# Binding the edge of a sheet in a PIG-L family deacetylase

A glutamate sits on an exposed beta strand of our target, a PIG-L family deacetylase from Bacillota. It is a charged residue at the head of a greasy run of valine and isoleucines. A 70-residue minibinder pairs its fourth strand with this one, backbone to backbone, and rests its helix against a neighbouring target helix.

Target sequence: MYKEERKKYMENVLVIGAHPDDIELGCIGTVLKLKSAGKKIIYLVMTNGGNWEKKTYIDRLCETKNAVNSVNFDEVIIGNIKDGHLLHNPKTIDYLSNIIKKYEIDTVLCQYFKDSHQDHVNVGLSAISISSICENLLFYESLTSTEFIPNLFIDISDFEEQKKSLLRKYTSQIEKYKKRNQNLLSYIEAKDKLNGIKSCSNYSEGLMIYKMKG

Starting binder: MKKKIKKDKGDGIDNEDDDDGDGVVELTLNINSDDDDYIKKSLDKVFDLAKSFKDAKTIIILINFDGDDN

A model of the two together, with the target as the first chain:
């Protein structure tokens, strides 16, 4: 029987998203649960959410600030990489390595690298490149992930309402999907519910373990 | 390098009309060089500065690379 000692192996957690709302969509329930257990959480978003329209960029930065201000993260780092320009290169790897070393990160949560969006691919591959300097690397699912097959489920039933509340702060994204006749919040709640069924809970987030120290 | 901070510098700068000013600290780092050593040193400095705000509820670090084309 697998038994995880969270206090020993997940004390300083870096959660990485390529774009504003990636973390909230994929693993914020897990992050909130870790925070409630007294873990140190460093929240990192790599881009500012808009490259082709400066007005969209300002709105998404404000939405991110509003979301993170409602959570007591130990550190929030927001980059200015343009959407579509996040690269898997030495500069990105050095940037992540500097953060991991400075904050003594033992656990990285990052979006899965098999994805139709190039920024998601590149940040996921960059996380793999730095995995040699941390103990644990786990992937969360993005809306555009492909071949995502969870092997770890985190019961987030107590955090599902807070997750939805944070997602509502990203009004630009909710409206974007509404124009496509899609309800983003309903989709995410349904996905969390289906993961819950797979793991004997009301709501769960699914993760893929890349590396975990036993 | 350009910084926007609220810091505890004694009674002349801190907490005068701001009931949440010490709770949230926002730092901005503008990197205007592509020299790898300059970038690494600049990042290390802003991370060290962020850690010096022991009483902050939330620290937000904005990293801006100067090389954004238009």
């Amino acid at each position: 029987m697998y038994k995880e000692e969270r206090k020993k192996y997940m004390e300083n957690v870096l959660v990485i998203g390529a774009h504003p709302d990636d973390i909230e969509l994929g693993c914020i329930g897990t992050v909130l649960k870790l925070k409630s257990a007294g873990k140190k959480i460093i929240y990192l978003v790599m881009t500012n959410g808009g490259n082709w329209e400066k007005k969209t960029y300002i709105d998404r930065l404000c939405e991110t600030k509003n979301a993170v201000n409602s959570v007591n993260f130990d550190e929030v780092i927001i980059g200015n990489i343009k959407d579509g320009h996040l690269l898997h290169n030495p500069k990105t790897i050095d940037y992540l390595s500097n953060i991991i070393k400075k904050y003594e990160i033992d656990t990285v949560l990052c979006q899965y690298f098999k994805d139709s969006h190039q920024d998601h691919v590149n940040v996921g591959l960059s996380a793999i490149s730095i995995s040699s300097i941390c103990e644990n690397l786990l992937f969360y699912e993005s809306l555009t992930s492909t071949e995502f097959i969870p092997n770890l489920f985190i019961d987030i039933s107590d955090f599902e309402e807070q997750k939805k509340s944070l997602l509502r702060k990203y009004t630009s994204q909710i409206e974007k999907y509404k124009k496509r006749n899609q309800n983003l919040l309903s989709y995410i709640e349904a996905k969390d519910k289906l993961n819950g069924i797979k793991s004997c809970s009301n709501y769960s987030e699914g993760l893929m373990i890349y590396k975990m120290k036993g | 390098m350009k910084k926007k901070i609220k810091k505890d510098k004694g009674d002349g700068i801190d907490n005068e009309d701001d009931d949440d000013g010490d709770g949230v600290v926002e730092l901005t780092l503008n990197i205007n060089s592509d020299d790898d050593d300059y970038i690494k040193k600049s990042l290390d400095k802003v991370f060290d500065l962020a850690k010096s705000f022991k009483d902050a509820k939330t620290i937000i670090i904005l990293i801006n690379f100067d090389g954004d084309d238009n």

Nothing here has been tested at the bench: the structures and the effects on binding are all predictions. Each mutant is made from the best binder so far, called the parent, and compared with it. Edited positions always belong to the binder.

1. The edit is I to T at position 59, on the pairing strand. I59 lies against that glutamate, target E75, and makes a backbone hydrogen bond with target V76. Of the two designs, the better predicted binder is the mutant, by far. T59 keeps the backbone bond and adds a hydrogen bond to E75, whose carboxylate probably prefers a hydroxyl to a hydrocarbon neighbour. This mutant becomes the parent.

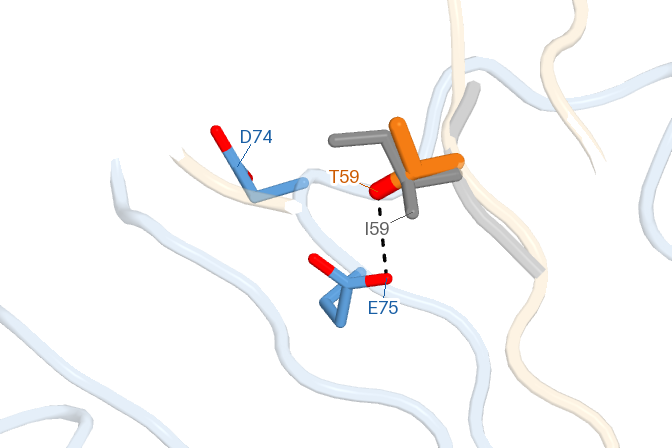
I to T at position 59, with the old side chain in gray, the new one in orange, and target D74 and E75 in blue. Dashes in these pictures mark polar contacts in a single prediction; the discussion ignores those that don't recur across predictions.

2. This mutant has T to M at position 58 and I to H at position 60. T58 grazes target V71, N72, F73 and V76, while I60 rests on target V76 and I78. After these edits, predicted affinity is far lower, and the parent stays. The model cannot place the mutant reliably. Polar histidine may suit the greasy patch poorly, but either edit could be responsible.

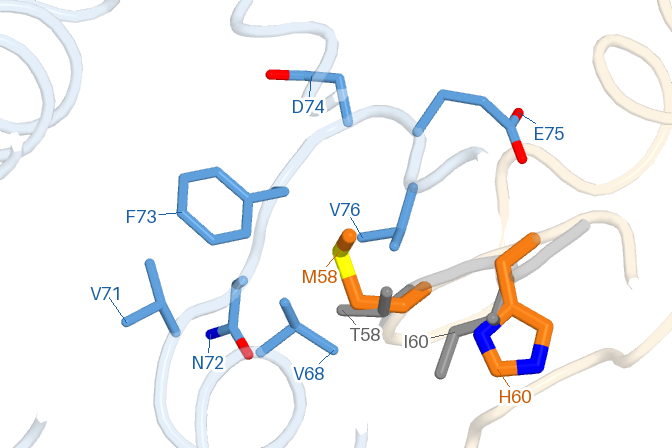
I to H at position 60 and T to M at position 58, overlaid on the parent's pose near target V68 and V71 through V76.

3. The edits are D to E at position 44 and T to N at position 59. D44, in the helix, forms a salt bridge with target K102, and T59 bonds to target E75 and V76. Carrying both, the binder is expected to attach far less firmly, so neither is kept. No dependable complex emerges. Both edits preserve polarity but add length, which may put the bonding groups out of position.

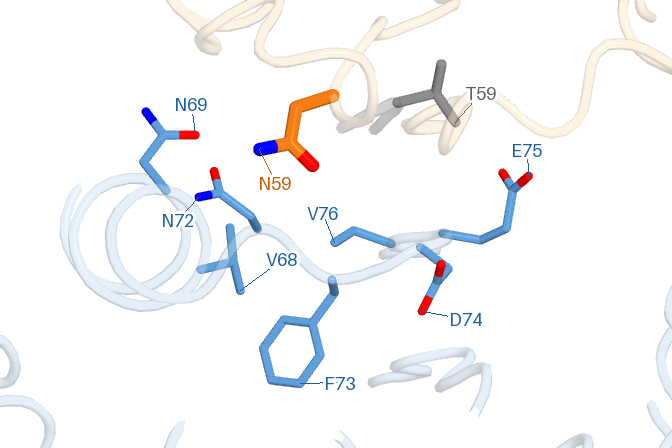
T to N at position 59, with target V68, N69 and N72 through V76.

4. Next come F to Y at position 47 and T to Q at position 58. F47 nestles among target I77, I99, K102 and Y103, while T58 only brushes the target. Between parent and mutant, the prediction favors the mutant, which becomes the new parent. Y47 keeps most of the old ring's neighbours. Q58 lies against target N72 and hydrogen bonds to the backbone of target F73. That bond is a plausible source of the gain, though the two edits cannot be separated.

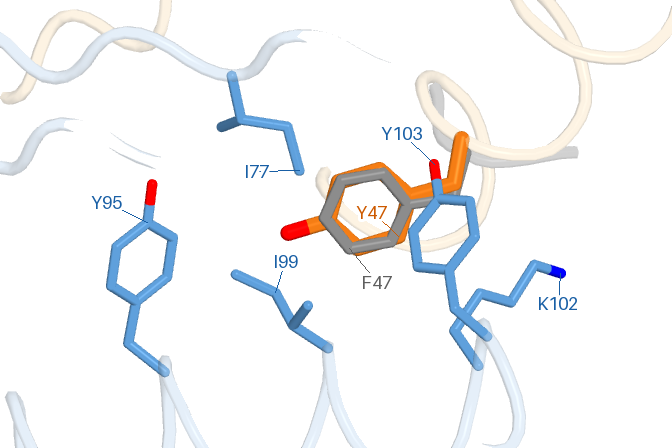
F to Y at position 47, among target I77, Y95, I99, K102 and Y103.

5. This mutant pairs Y to F at position 47 with L to K at position 62. Y47 touches target I99, K102 and Y103, and L62 covers target I78. After the edits, computed affinity is much lower, and both are dropped. The binding mode is uncertain. Since earlier designs dock with F47, suspicion falls on the lysine, which would bring a charge up against a hydrocarbon side chain.

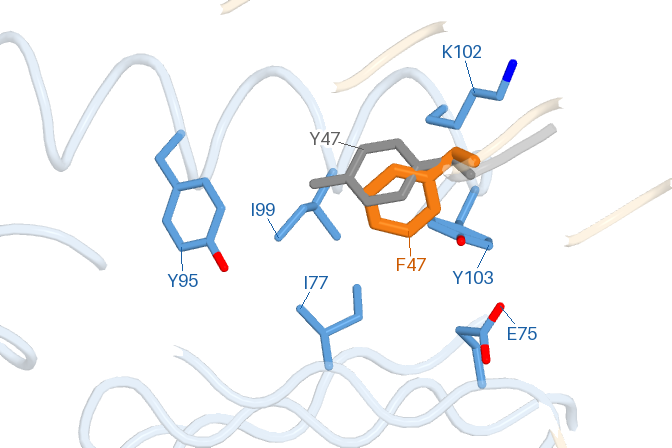
Y to F at position 47, overlaid on the parent's pose near target E75, I77, Y95, I99, K102 and Y103.

6. The edits are N to V at position 15 and D to V at position 17, on the binder's second strand, where neither residue has a lasting target contact. Carrying them, the binder is predicted to attach more firmly, and both pass into the parent. The valines also stay clear of the target, though binder Q58 now leans on target F73. The contacts explain little here. Valine favors beta structure and may steady the fold.

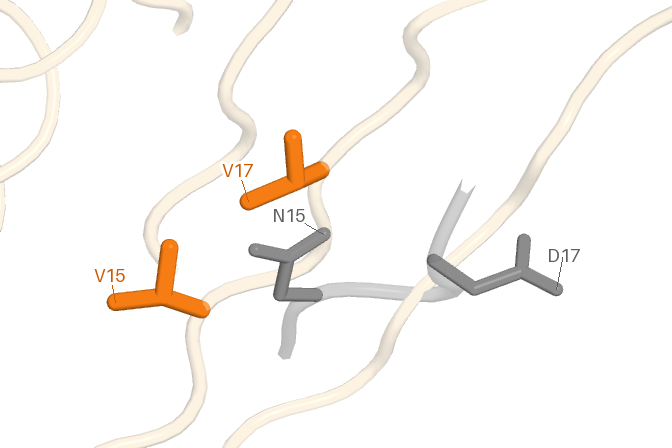
N to V at position 15 and D to V at position 17, with no target residue near enough to draw.

7. Here we have I to Y at position 60 and N to D at position 64. I60 sits on target V76, and N64 just reaches target N80. Of the two designs, the better modelled binder is the parent, which stays. Y60 spreads over target K65, V68 and V76, hydrogen bonding to target N69 and the K65 backbone, while D64 bonds to N80. However, binder E26, Y47 and Q58 lose their packing against target K65, I77 and N72, respectively. The larger ring may buy local contacts by shifting the rest of the interface.

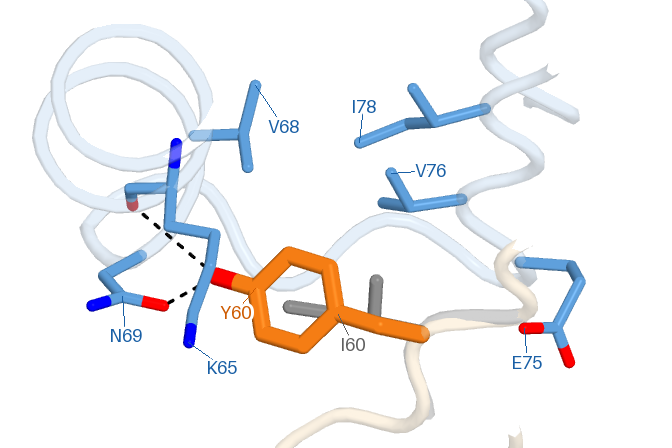
I to Y at position 60, with target K65, V68, N69, E75, V76 and I78.

8. This mutant combines Y to F at position 47 with T to V at position 59. Y47 lies among target I77, I99, K102 and Y103, and T59 bonds to target E75. After these edits, predicted affinity is lower, and the parent is retained. F47 has the same neighbours, while V59 pairs with the backbone of target V76 but lacks the E75 bond. Valine is nearly threonine's shape, so the missing hydroxyl is a likely cause, although tyrosine's hydroxyl is gone too.

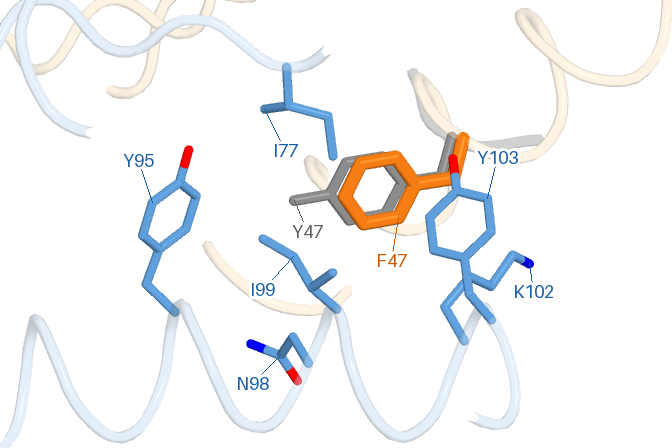
Y to F at position 47, with target I77, Y95, N98, I99, K102 and Y103.

9. The single edit is D to E at position 69, a loop residue with no regular partner on the target. Carrying it, the binder is expected to attach about as firmly, so the parent stays. E69 skims target K82, and binder Q58 loses its packing against target F73. A peripheral loop probably has room for either acid.

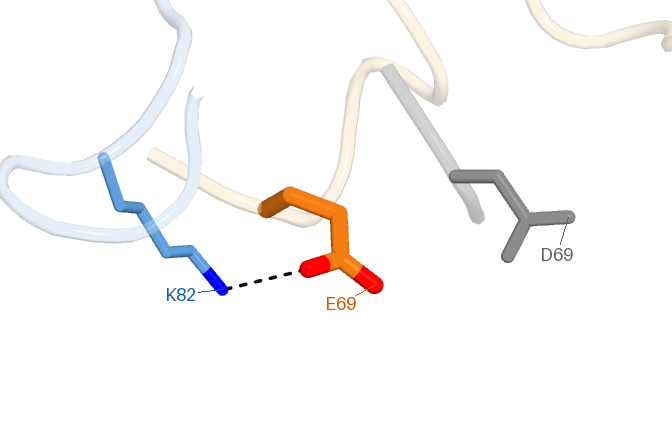
D to E at position 69, near target K82.

10. The edit is Q to L at position 58. Q58 lies against target N72 and F73 and bonds to the F73 backbone. Of the two designs, the parent is by far the better predicted binder, and it stays. The mutant finds no convincing placement. This edit stands alone, so it shows that the position matters, probably because leucine cannot replace the amide's hydrogen bond.

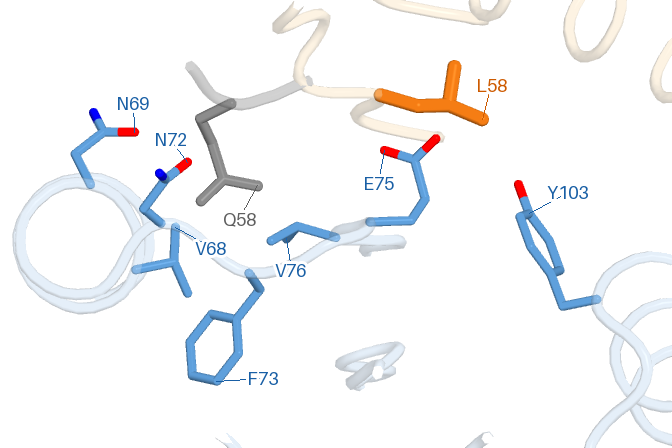
Q to L at position 58, overlaid on the parent's pose near target residues including N72, F73, E75 and V76.

11. The edits are A to N at position 50 and N to T at position 64. A50, in the helix, lightly touches target E75, as N64 does target N80. After the pair, modelled affinity is far lower, and neither is kept. There is no trustworthy complex to inspect. Asparagine might crowd the space beside E75, but the parent's faint contacts do not explain so large a loss.

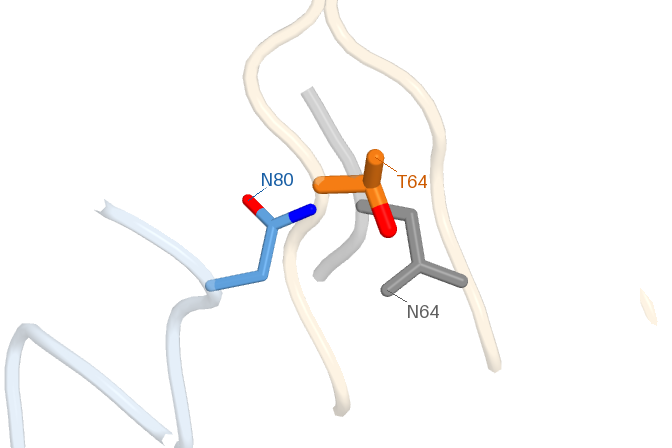
N to T at position 64, beside target N80.

12. This mutant has I to V at position 61 and D to V at position 69. I61 touches target E75 and I77 and makes backbone bonds with target V76 and I78, while D69 has no steady partner. With both edits, the binder is predicted to hold about as firmly, and the parent stays. V61 preserves those contacts, which may explain the tolerance, and V69 grazes target N80. Binder I60 picks up target I78, while binder Q58 loses packing against target N72 and F73.

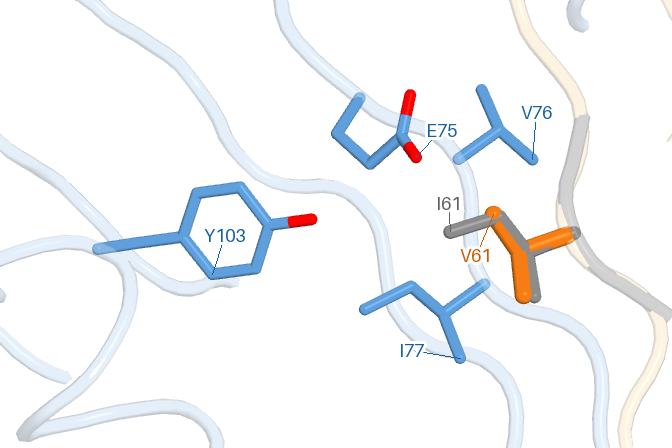
I to V at position 61, with target E75, V76, I77 and Y103.

13. The edits are K to P at position 4 and D to E at position 14, on the first and second strands, both without persistent target contacts. Between parent and mutant, neither is the clearly better predicted binder, so the parent stays. The new residues also remain off the interface, which may be why even proline, usually awkward in a strand, is tolerated.

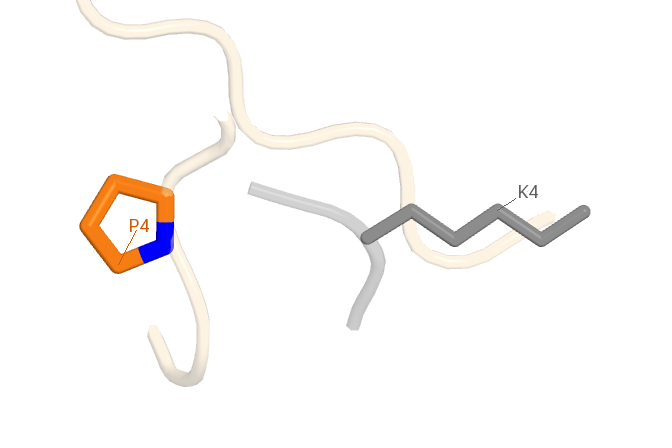
K to P at position 4, with no target residue near enough to draw.

14. Next are A to T at position 50 and Q to F at position 58. A50 brushes target E75, and Q58 holds the target loop at N72 and F73. After these edits, expected affinity is far lower, and both are discarded. The model settles on no clear arrangement. Like leucine, phenylalanine has no side-chain hydrogen bond to offer the loop, though added bulk at position 50 may contribute.

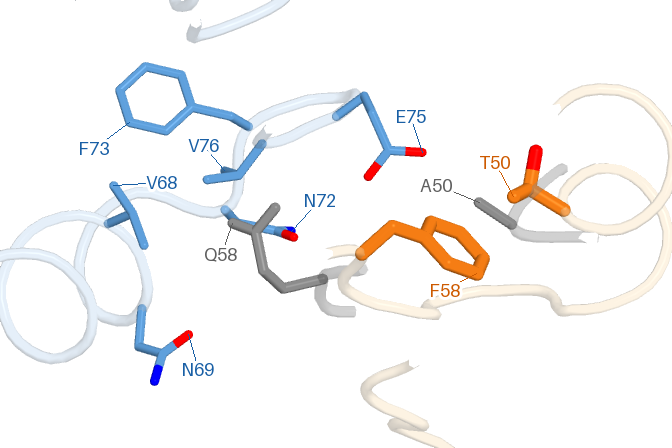
Q to F at position 58 and A to T at position 50, overlaid on the parent's pose near target residues including N72, F73 and E75.

15. This mutant carries I to W at position 60 and N to D at position 64. I60 rests on target V76, and N64 skims target N80. With these edits, the binder is predicted to attach less firmly, and the parent stays. W60 covers target T64, K65, V68, V76 and I78, and binder D64 bonds to N80. Binder E26, Y47 and Q58 lose the same packing as in mutant 7. A large ring may again displace the binder, but both mutants share D64, so the aspartate could also be responsible.

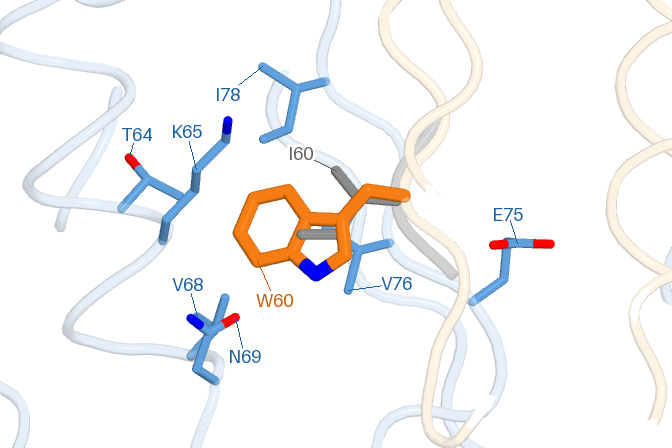
I to W at position 60, with target T64, K65, V68, N69, E75, V76 and I78.

16. The edits are Q to W at position 58 and F to N at position 65. Q58 engages target N72 and F73, while F65 leans on target Y95 and bonds through its backbone to target N80. Of the two designs, the parent is the far better predicted binder, and it stays. The mutant's position on the target is unresolved. Losing a polar contact at one end of the strand and an aromatic one at the other may loosen both ends.

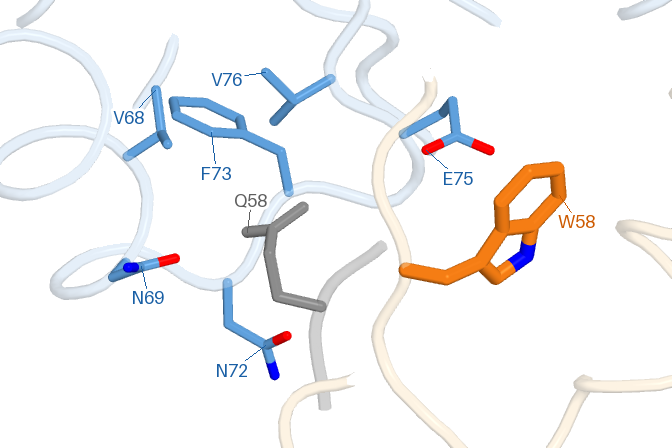
Q to W at position 58, overlaid on the parent's pose near target residues including N72, F73, E75 and V76.

The best design in the series is mutant 6, predicted to bind far better than the start. It carries N to V at position 15, D to V at position 17, F to Y at position 47, T to Q at position 58 and I to T at position 59.

Final binder: MKKKIKKDKGDGIDVEVDDDGDGVVELTLNINSDDDDYIKKSLDKVYDLAKSFKDAKQTIILINFDGDDN

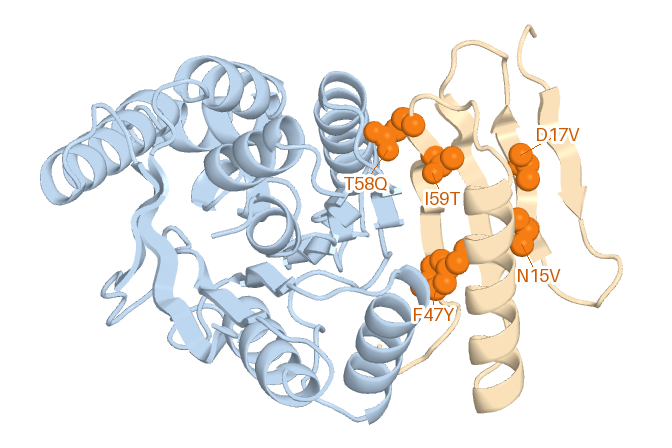
The whole final complex, with the target in pale blue, the binder in pale orange, and side chains that differ from the start as orange spheres.

For this target, the predictions favor a pairing strand that begins polar and turns greasy. Glutamine at position 58 bonds to the backbone of target F73, and threonine at 59 bonds to target E75. These two choices have the clearest support, since each is tested alone. Medium-sized aliphatic residues at 60 to 62 cover target V76, I77 and I78, with valine apparently acceptable at 61. The binder's backbone at 61, 63 and 65 bonds along the target's edge, and its F65 meets target Y95.

Around that strand, the favored design sets an aromatic ring, tyrosine at 47, against target I77, I99, K102 and Y103. Acids at 44 and 48 pair with target K102, and another at 26 pairs with target K65. Valines at 15 and 17 seem to help as a pair from outside the interface.

The predictions argue against hydrophobic residues at 58 or 59. Less certainly, because the evidence comes from paired edits, they also disfavor asparagine at 59, rings at 60, lysine at 62, extra bulk at 50, and replacing the binder's N64 or F65. Extra contacts at one spot are no guarantee of better predicted binding, so check what the rest of the interface gives up.